The starting design is a 90-residue helical minibinder that sits against the PasA protein of Microbulbifer, mainly through its fourth helix, with help from its first. All structures and binding outcomes here are predicted by computation, and none has been measured.

Target sequence: MSNPYTGAVASALRKSQLLLEGEGGPALRQAAVQEGAMVQLWRAYRAFLCELAFQLQLGCEPESASELKERAVARGMACAEAVELLELLGDPGSWLSQLQAAWLQLWKFSGGRSEGNRGGDNLIPLQNLSTAEIPVLNEELLQTWRGALEELVRRQRAHMEEW

Starting design: SRRARAIREARELYYRGYRYLNKKLGGLFSDRNLEKIAAEEVARLSPEEIEEILRDPEETKMLFRRLARMLPYHRERIARRLREALRRAQ

Computed backbone of the complex, before any changes:
């Protein structure tokens, strides 16, 4: 049975690349394109969680690697894929933790970069260095994240398809 | 015959699945024993079940992949079931 989420992963990765190929122009347009590309990378990651859950027949669309792992364990199954994702997310220097931080920062409208650093830091727009490294988006960083996500997806898919 | 061909195809699919599972178990069973296990398990299937398996062989592959993922928690239980199937095949 074909996996219905494989296309969603591919589509989001492709949209991220198309946005980055069209980058240019005034600074606000560049920011819009870069934020859009980041959103598509996060969407690809989220779709990949669903792809993994489908492959394991978990009957759900997990919203996090924690949920994916939890659902697999409830069915008596190990999910090394989810464990790897959780290890990356727990490493503040990893590409995935940085992508997640960028996604979370998108929704912080008060100018703070880290909501969890205890509320008071949201008055420092563009930068909050007290608790987290929040990356400044640029094409080089987004291409690095895109390449890393593509490689992770390729490698975990190959492992899932072993026969 | 068509029936005999379906049984052979199902046995081949199950053999490949048990071979994959055996690799994850660390090679507990010989290839000959895996063929016997596959034959025994297919022999327990109805004609309708065999046709369903051949209609969508990917479902069978996913079953064996899920079984392999259960090994960290259920290795001895799974190994015991394979030994039991082998005993029935002899």
């Amino acid at each position: 049975m074909s996996n219905p989420y494989t296309g969603a992963v591919a589509s989001a990765l492709r949209k991220s690349q198309l946005l980055l190929e069209g980058e240019g122009g005034p600074a606000l347009r560049q920011a819009a394109v870069q934020e859009g590309a980041m959103v598509q990378l996060w969407r690809a990651y989220r779709a990949f969680l669903c792809e993994l859950a489908f492959q394991l027949q978990l009957g759900c669309e997990p919203e996090s690697a924690s949920e994916l792992k939890e659902r697999a364990v409830a069915r008596g199954m190990a999910c090394a894929e989810a464990v790897e994702l959780l290890e990356l997310l727990g490493d503040p220097g990893s590409w995935l933790s940085q992508l997640q931080a960028a996604w979370l920062q998108l929704w912080k409208f008060s100018g703070g970069r880290s909501e969890g650093n205890r509320g008071g830091d949201n008055l420092i727009p563009l930068q909050n260095l007290s608790t987290a490294e929040i990356p400044v988006l640029n094409e080089e960083l987004l291409q690095t994240w895109r390449g890393a996500l593509e490689e992770l997806v390729r490698r975990q898919r190959a492992h899932m398809e072993e026969w | 015959s068509r029936r005999a061909r379906a049984i052979r195809e199902a046995r081949e699919l199950y053999y490949r699945g048990y071979r994959y599972l055996n690799k994850k178990l660390g090679g507990l069973f010989s290839d000959r024993n895996l063929e016997k296990i596959a034959a025994e398990e297919v022999a327990r299937l109805s004609p309708e079940e065999i046709e369903e398996i051949l209609r969508d062989p990917e479902e069978t592959k996913m079953l064996f992949r899920r079984l392999a993922r259960m090994l960290p928690y259920h290795r001895e239980r799974i190994a015991r079931r394979l030994r039991e199937a082998l005993r029935r095949a002899q």

On helix 4, the binder's M62, R66, R69 and Y73 lie across a patch formed by target Q55 to Q57 and G76 to A78, and R69 also reaches target E81. The target's acidic C-terminal end meets the binder's R65 and K24, while its terminal W163 rests against the binder's R16, Y20, K61 and F64. Each variant is built on the best design so far, called the parent sequence, and compared with it.

The first variant, R66L, is far more likely to bind, by the model. The arginine on helix 4 hydrogen-bonds to target Q57 and lies against Q57 and M77. Leucine gives up the hydrogen bond, keeps the packing and adds target L56. A compact nonpolar side chain probably suits the leucine and methionine of this patch better than a long charged one. The variant becomes the parent sequence.

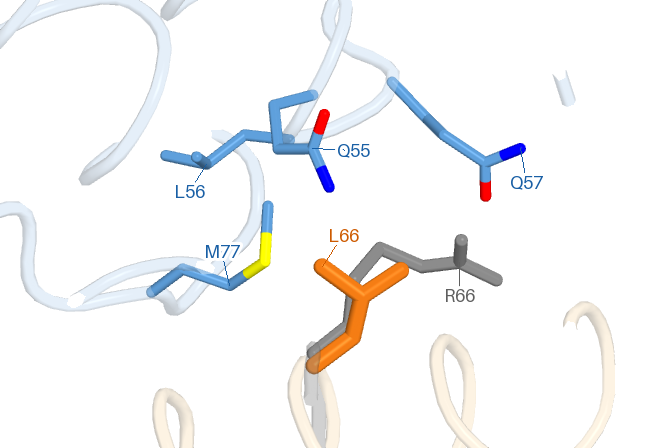
R66L beside target Q55, L56, Q57 and M77, with the old side chain in gray, the new one in orange and target residues in blue. Only one of the repeated predictions is pictured each time, with dashes for its possible hydrogen bonds; the description keeps to bonds found in a majority of the models.

Combining M62Y, R65K, R69H and P72I on helix 4 is computed to be strongly unfavorable. The variant has no reliable placement on the target, so its contacts cannot be read. In the parent, M62 touches target Q57, P72 touches A78, R65 hydrogen-bonds to the backbone of E161 and E162, and R69 pairs with E81. Lysine and histidine may be poor substitutes for arginine's reach and hydrogen bonding, but no single swap can be blamed.

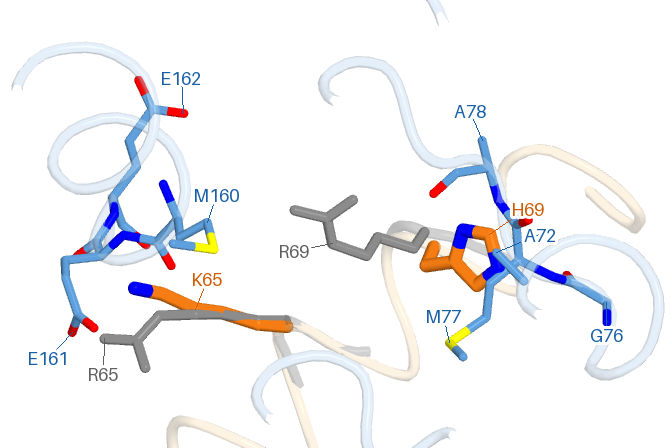
R69H and R65K laid onto the parent's pose, near target G76 to A78 and M160 to E162.

With Y15F, L28Y, E51R and L66R, the design is much less likely to bind, by the model. The first three positions make no lasting contact with the target before or after. The returning arginine regains its hydrogen bond to target Q57 and loses L56, and some neighboring contacts of the starting design reappear. Since this undoes the earlier single swap, losing the leucine is the likeliest cause.

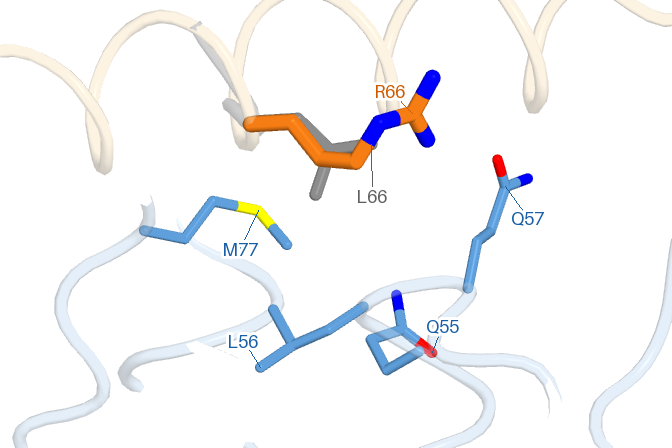
L66R beside target Q55, L56, Q57 and M77.

The set R16F, M62Q, Y73I and A79L is computed to be favorable. Glutamine at 62 trades methionine's packing on target Q57 for a hydrogen bond to the backbone of Q55. Isoleucine at 73 keeps the tyrosine's contact with target G76 and M77 but lets go of A78. F16 only grazes target W163, where arginine packed, and position 79 stays off the interface. The new hydrogen bond may help, though the gain belongs to the group, and all four swaps enter the parent sequence.

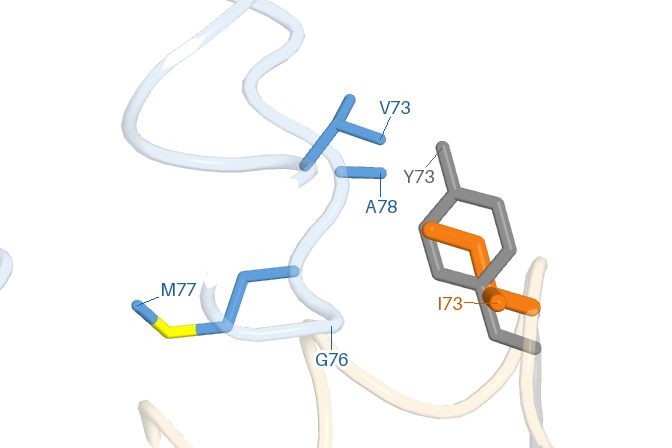
Y73I beside target V73, G76, M77 and A78.

R69W alone makes binding far less likely, by the model, and leaves no dependable pose. In the parent, R69 lies against target L56 and M77, hydrogen-bonds to the backbone of A78 and forms a salt bridge with E81. Tryptophan offers nonpolar surface, but it is rigid, bulky and uncharged, so it probably cannot cross the patch and meet those polar partners.

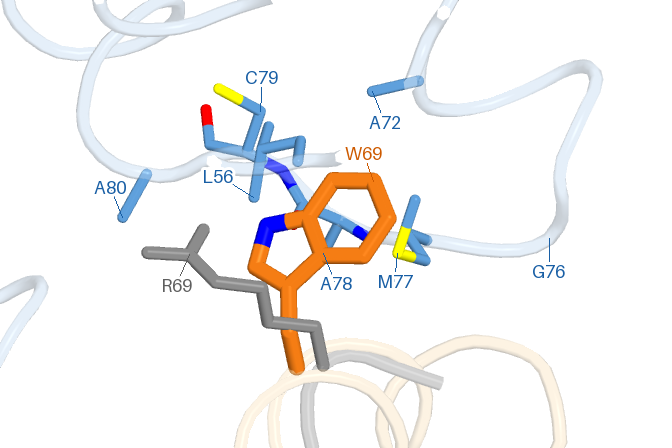
R69W laid onto the parent's pose, near target L56, A72 and G76 to A80.

Swapping the binder's own residue 81, R81E, leaves the computed outlook about the same. Neither side chain on this stretch of helix 4 keeps contact with the target, which may be why a charge reversal is tolerated. The parent sequence stays.

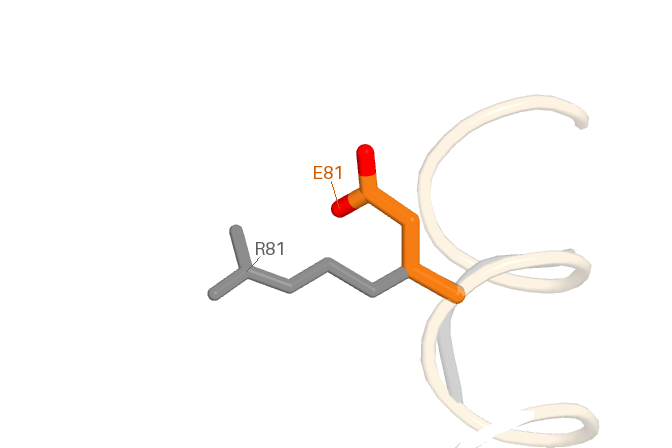
R81E, with no target residue close enough to be drawn.

A variant carrying A4F, K24R, R32E and L66N is less likely to bind, by the model. Positions 4 and 32 are away from the target, and R24 preserves the salt bridge with target E162. Asparagine at 66 still touches target L56 and M77 and adds hydrogen bonds to Q57 and the L56 backbone. Elsewhere, new contacts form with target M1 and Q55, while binder Y20 loses E162 and I73 loses M77. The result fits a preference for nonpolar packing at 66, although that swap is not isolated.

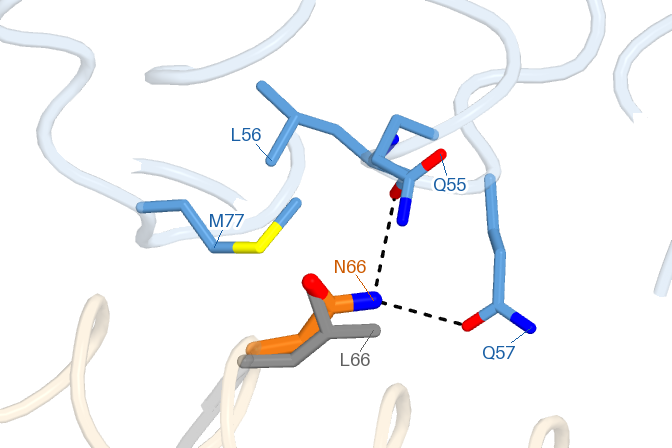
L66N beside target Q55, L56, Q57 and M77.

Together, G17D, E59K, L66I and R69W are computed to be highly unfavorable, and the binder finds no settled position. The parent's G17 and E59 only brush target W163 and M1, respectively, whereas L66 and R69 are central to the interface. R69W has this effect by itself, so little can be learned about the other swaps, including isoleucine at 66.

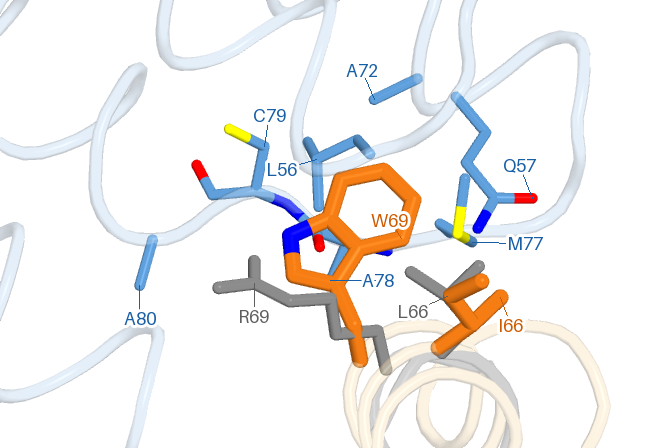
R69W and L66I laid onto the parent's pose, near target L56, Q57 and M77 to A80.

L13E, on helix 1, makes no real difference to the predicted likelihood of binding. Neither leucine nor glutamate holds a contact with the target. Binder Y20 slips off target E162 without apparent cost, and the swap is not kept.

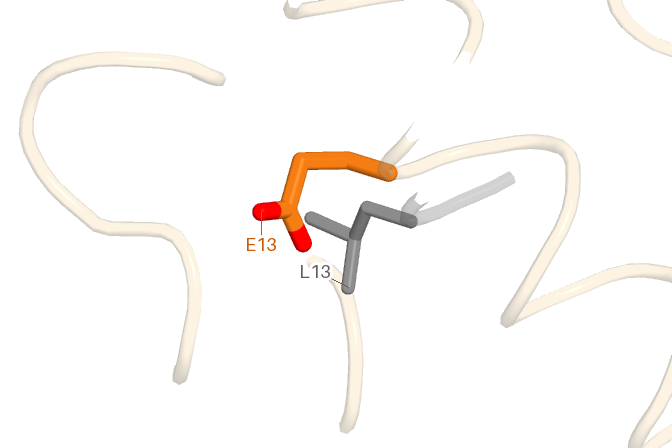
L13E, which has no target residue near enough to show.

The model rates K24R, N33E, K61R and I73A together as far less likely to bind, with no trustworthy pose. In the parent, K24 pairs with target E162, K61 rests on W163, I73 covers G76 and M77, and N33 is off the interface. Alanine would remove most of the nonpolar surface at 73, and arginine at 61 might sit differently on the tryptophan. K24R kept its salt bridge in an earlier variant, making it a weaker suspect, but the cause is unresolved.

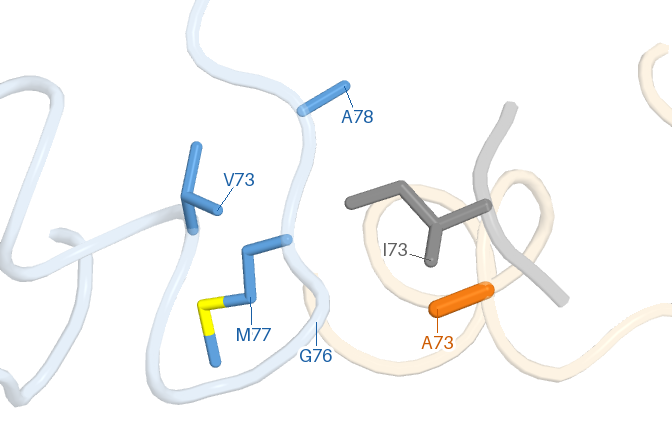
I73A beside target V73, G76, M77 and A78.

On its own, Y20R is computed to be unfavorable. The tyrosine on helix 1 lies against target E162 and W163. Arginine still touches W163 and hydrogen-bonds to its backbone, but the salt bridge between binder K24 and target E162 disappears. An aromatic ring may be the better partner for tryptophan, and another positive charge so near K24 may disturb its pairing.

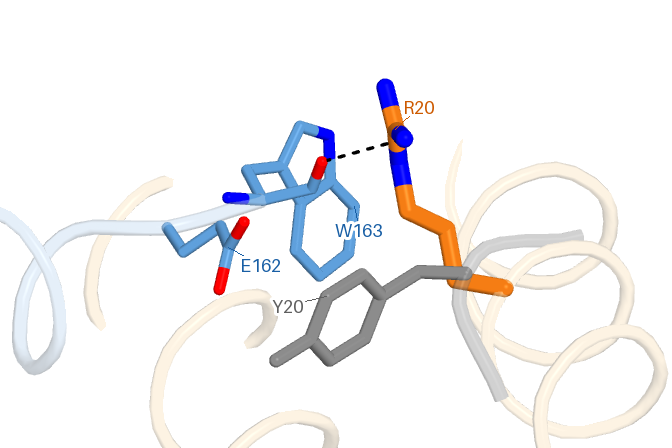
Y20R beside target E162 and W163.

Pairing R65D with L66A sharply lowers the chance of binding, by the model, and no pose can be assigned with confidence. R65 holds the backbone of target E161 and E162 and packs against E161 and W163. Aspartate cannot donate those side-chain hydrogen bonds and brings negative charge to an acidic segment. Alanine would also leave target L56, Q57 and M77 less covered. Either swap could account for the loss.

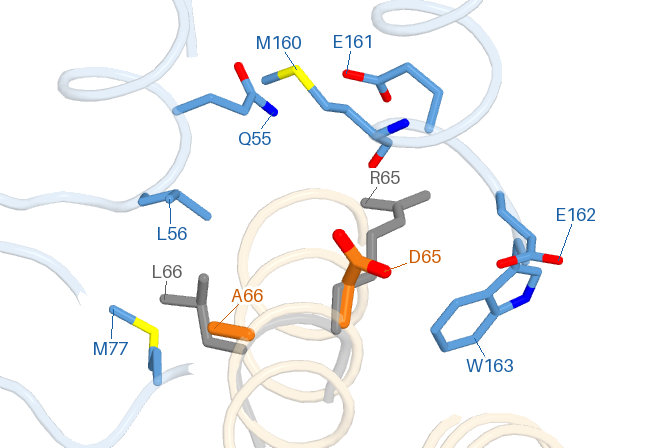
R65D and L66A laid onto the parent's pose, near target Q55, L56, M77 and M160 to W163.

E59S with I73T is computed to be unfavorable. Position 59 hardly reaches target M1 with either side chain. Threonine at 73 replaces the packing on target G76 and M77 with a hydrogen bond to the G76 backbone, and binder P72 loses A78. The contacts point toward lost nonpolar packing as the cause, although E59S may contribute.

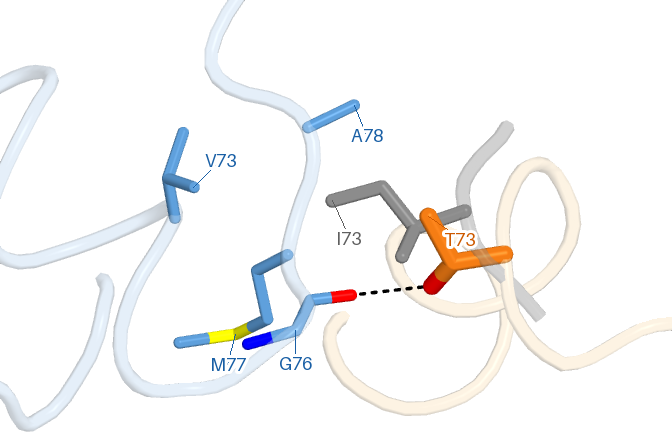
I73T beside target V73, G76, M77 and A78.

With L13E and L63K, the design is more likely to bind, by the model. Neither position keeps contact with the target, and binder Y20 again loses target E162, so the contacts do not explain the gain. Because L13E alone was neutral on this same parent, the benefit appears to come from L63K on helix 4, alone or in combination with it. Both swaps are carried forward.

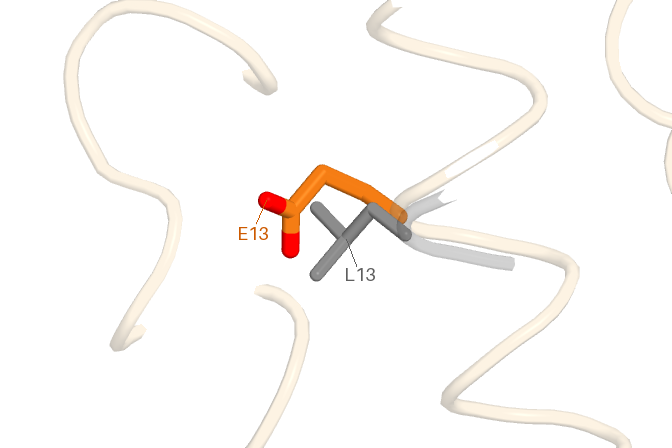
L13E, shown without target residues because none lies nearby.

R69D is computed to be very unfavorable and leaves the binder without a reliable pose. Aspartate is much shorter than the arginine that spans target L56, M77 and A78, and it would likely repel E81 instead of pairing with it. Both a bulky aromatic and a small acid fare badly here, suggesting that arginine's combination of length, charge and hydrogen bonding matters.

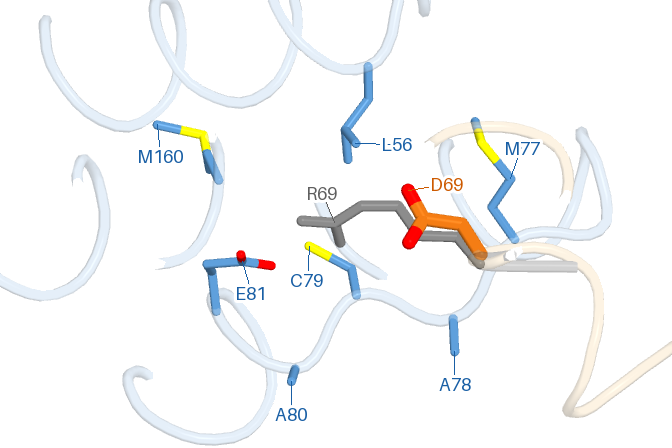
R69D laid onto the parent's pose, near target L56, M77 to E81 and M160.

The best design overall carries L13E, R16F, M62Q, L63K, R66L, Y73I and A79L. By the model it is far more likely to bind than the starting design, and its interface is predicted with confidence.

Final design: SRRARAIREAREEYYFGYRYLNKKLGGLFSDRNLEKIAAEEVARLSPEEIEEILRDPEETKQKFRLLARMLPIHRERILRRLREALRRAQ

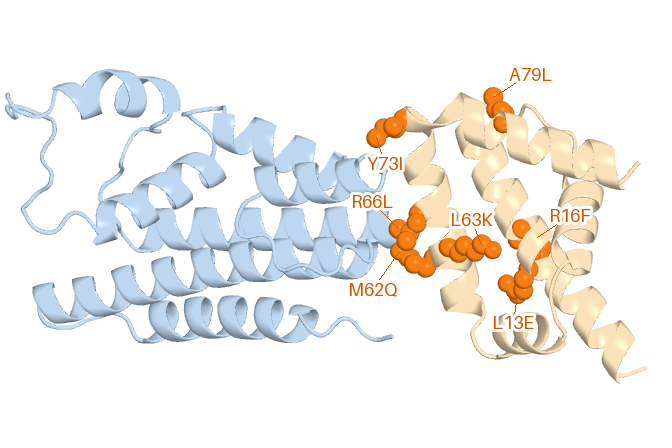
The final complex, with the target in pale blue, the binder in pale orange and the side chains that differ from the start as orange spheres.

For this target, the predictions favor a helix that covers L56, Q57 and M77 with nonpolar surface and has arginines to reach the nearby acidic residues and backbone. The clearest preferences are leucine at binder position 66 and arginine at 69, which links the patch to target A78 and E81. With less direct evidence, they favor arginine at 65 for the backbone of target E161 and E162, glutamine at 62 for the backbone of Q55, and a sizable nonpolar residue such as isoleucine at 73 over G76 and M77. At the target's C-terminal end, the best design places Y20, K61 and F64 around W163 and pairs K24 with E162.

The predictions argue against tryptophan or aspartate at binder position 69, arginine at 20 or 66 and, more tentatively, an acid at 65 or small or polar residues at 66 and 73. Added hydrogen bonds at 20, 66 and 73 all appear in variants that are less likely to bind by the model, so they look like a poor trade for the packing already there.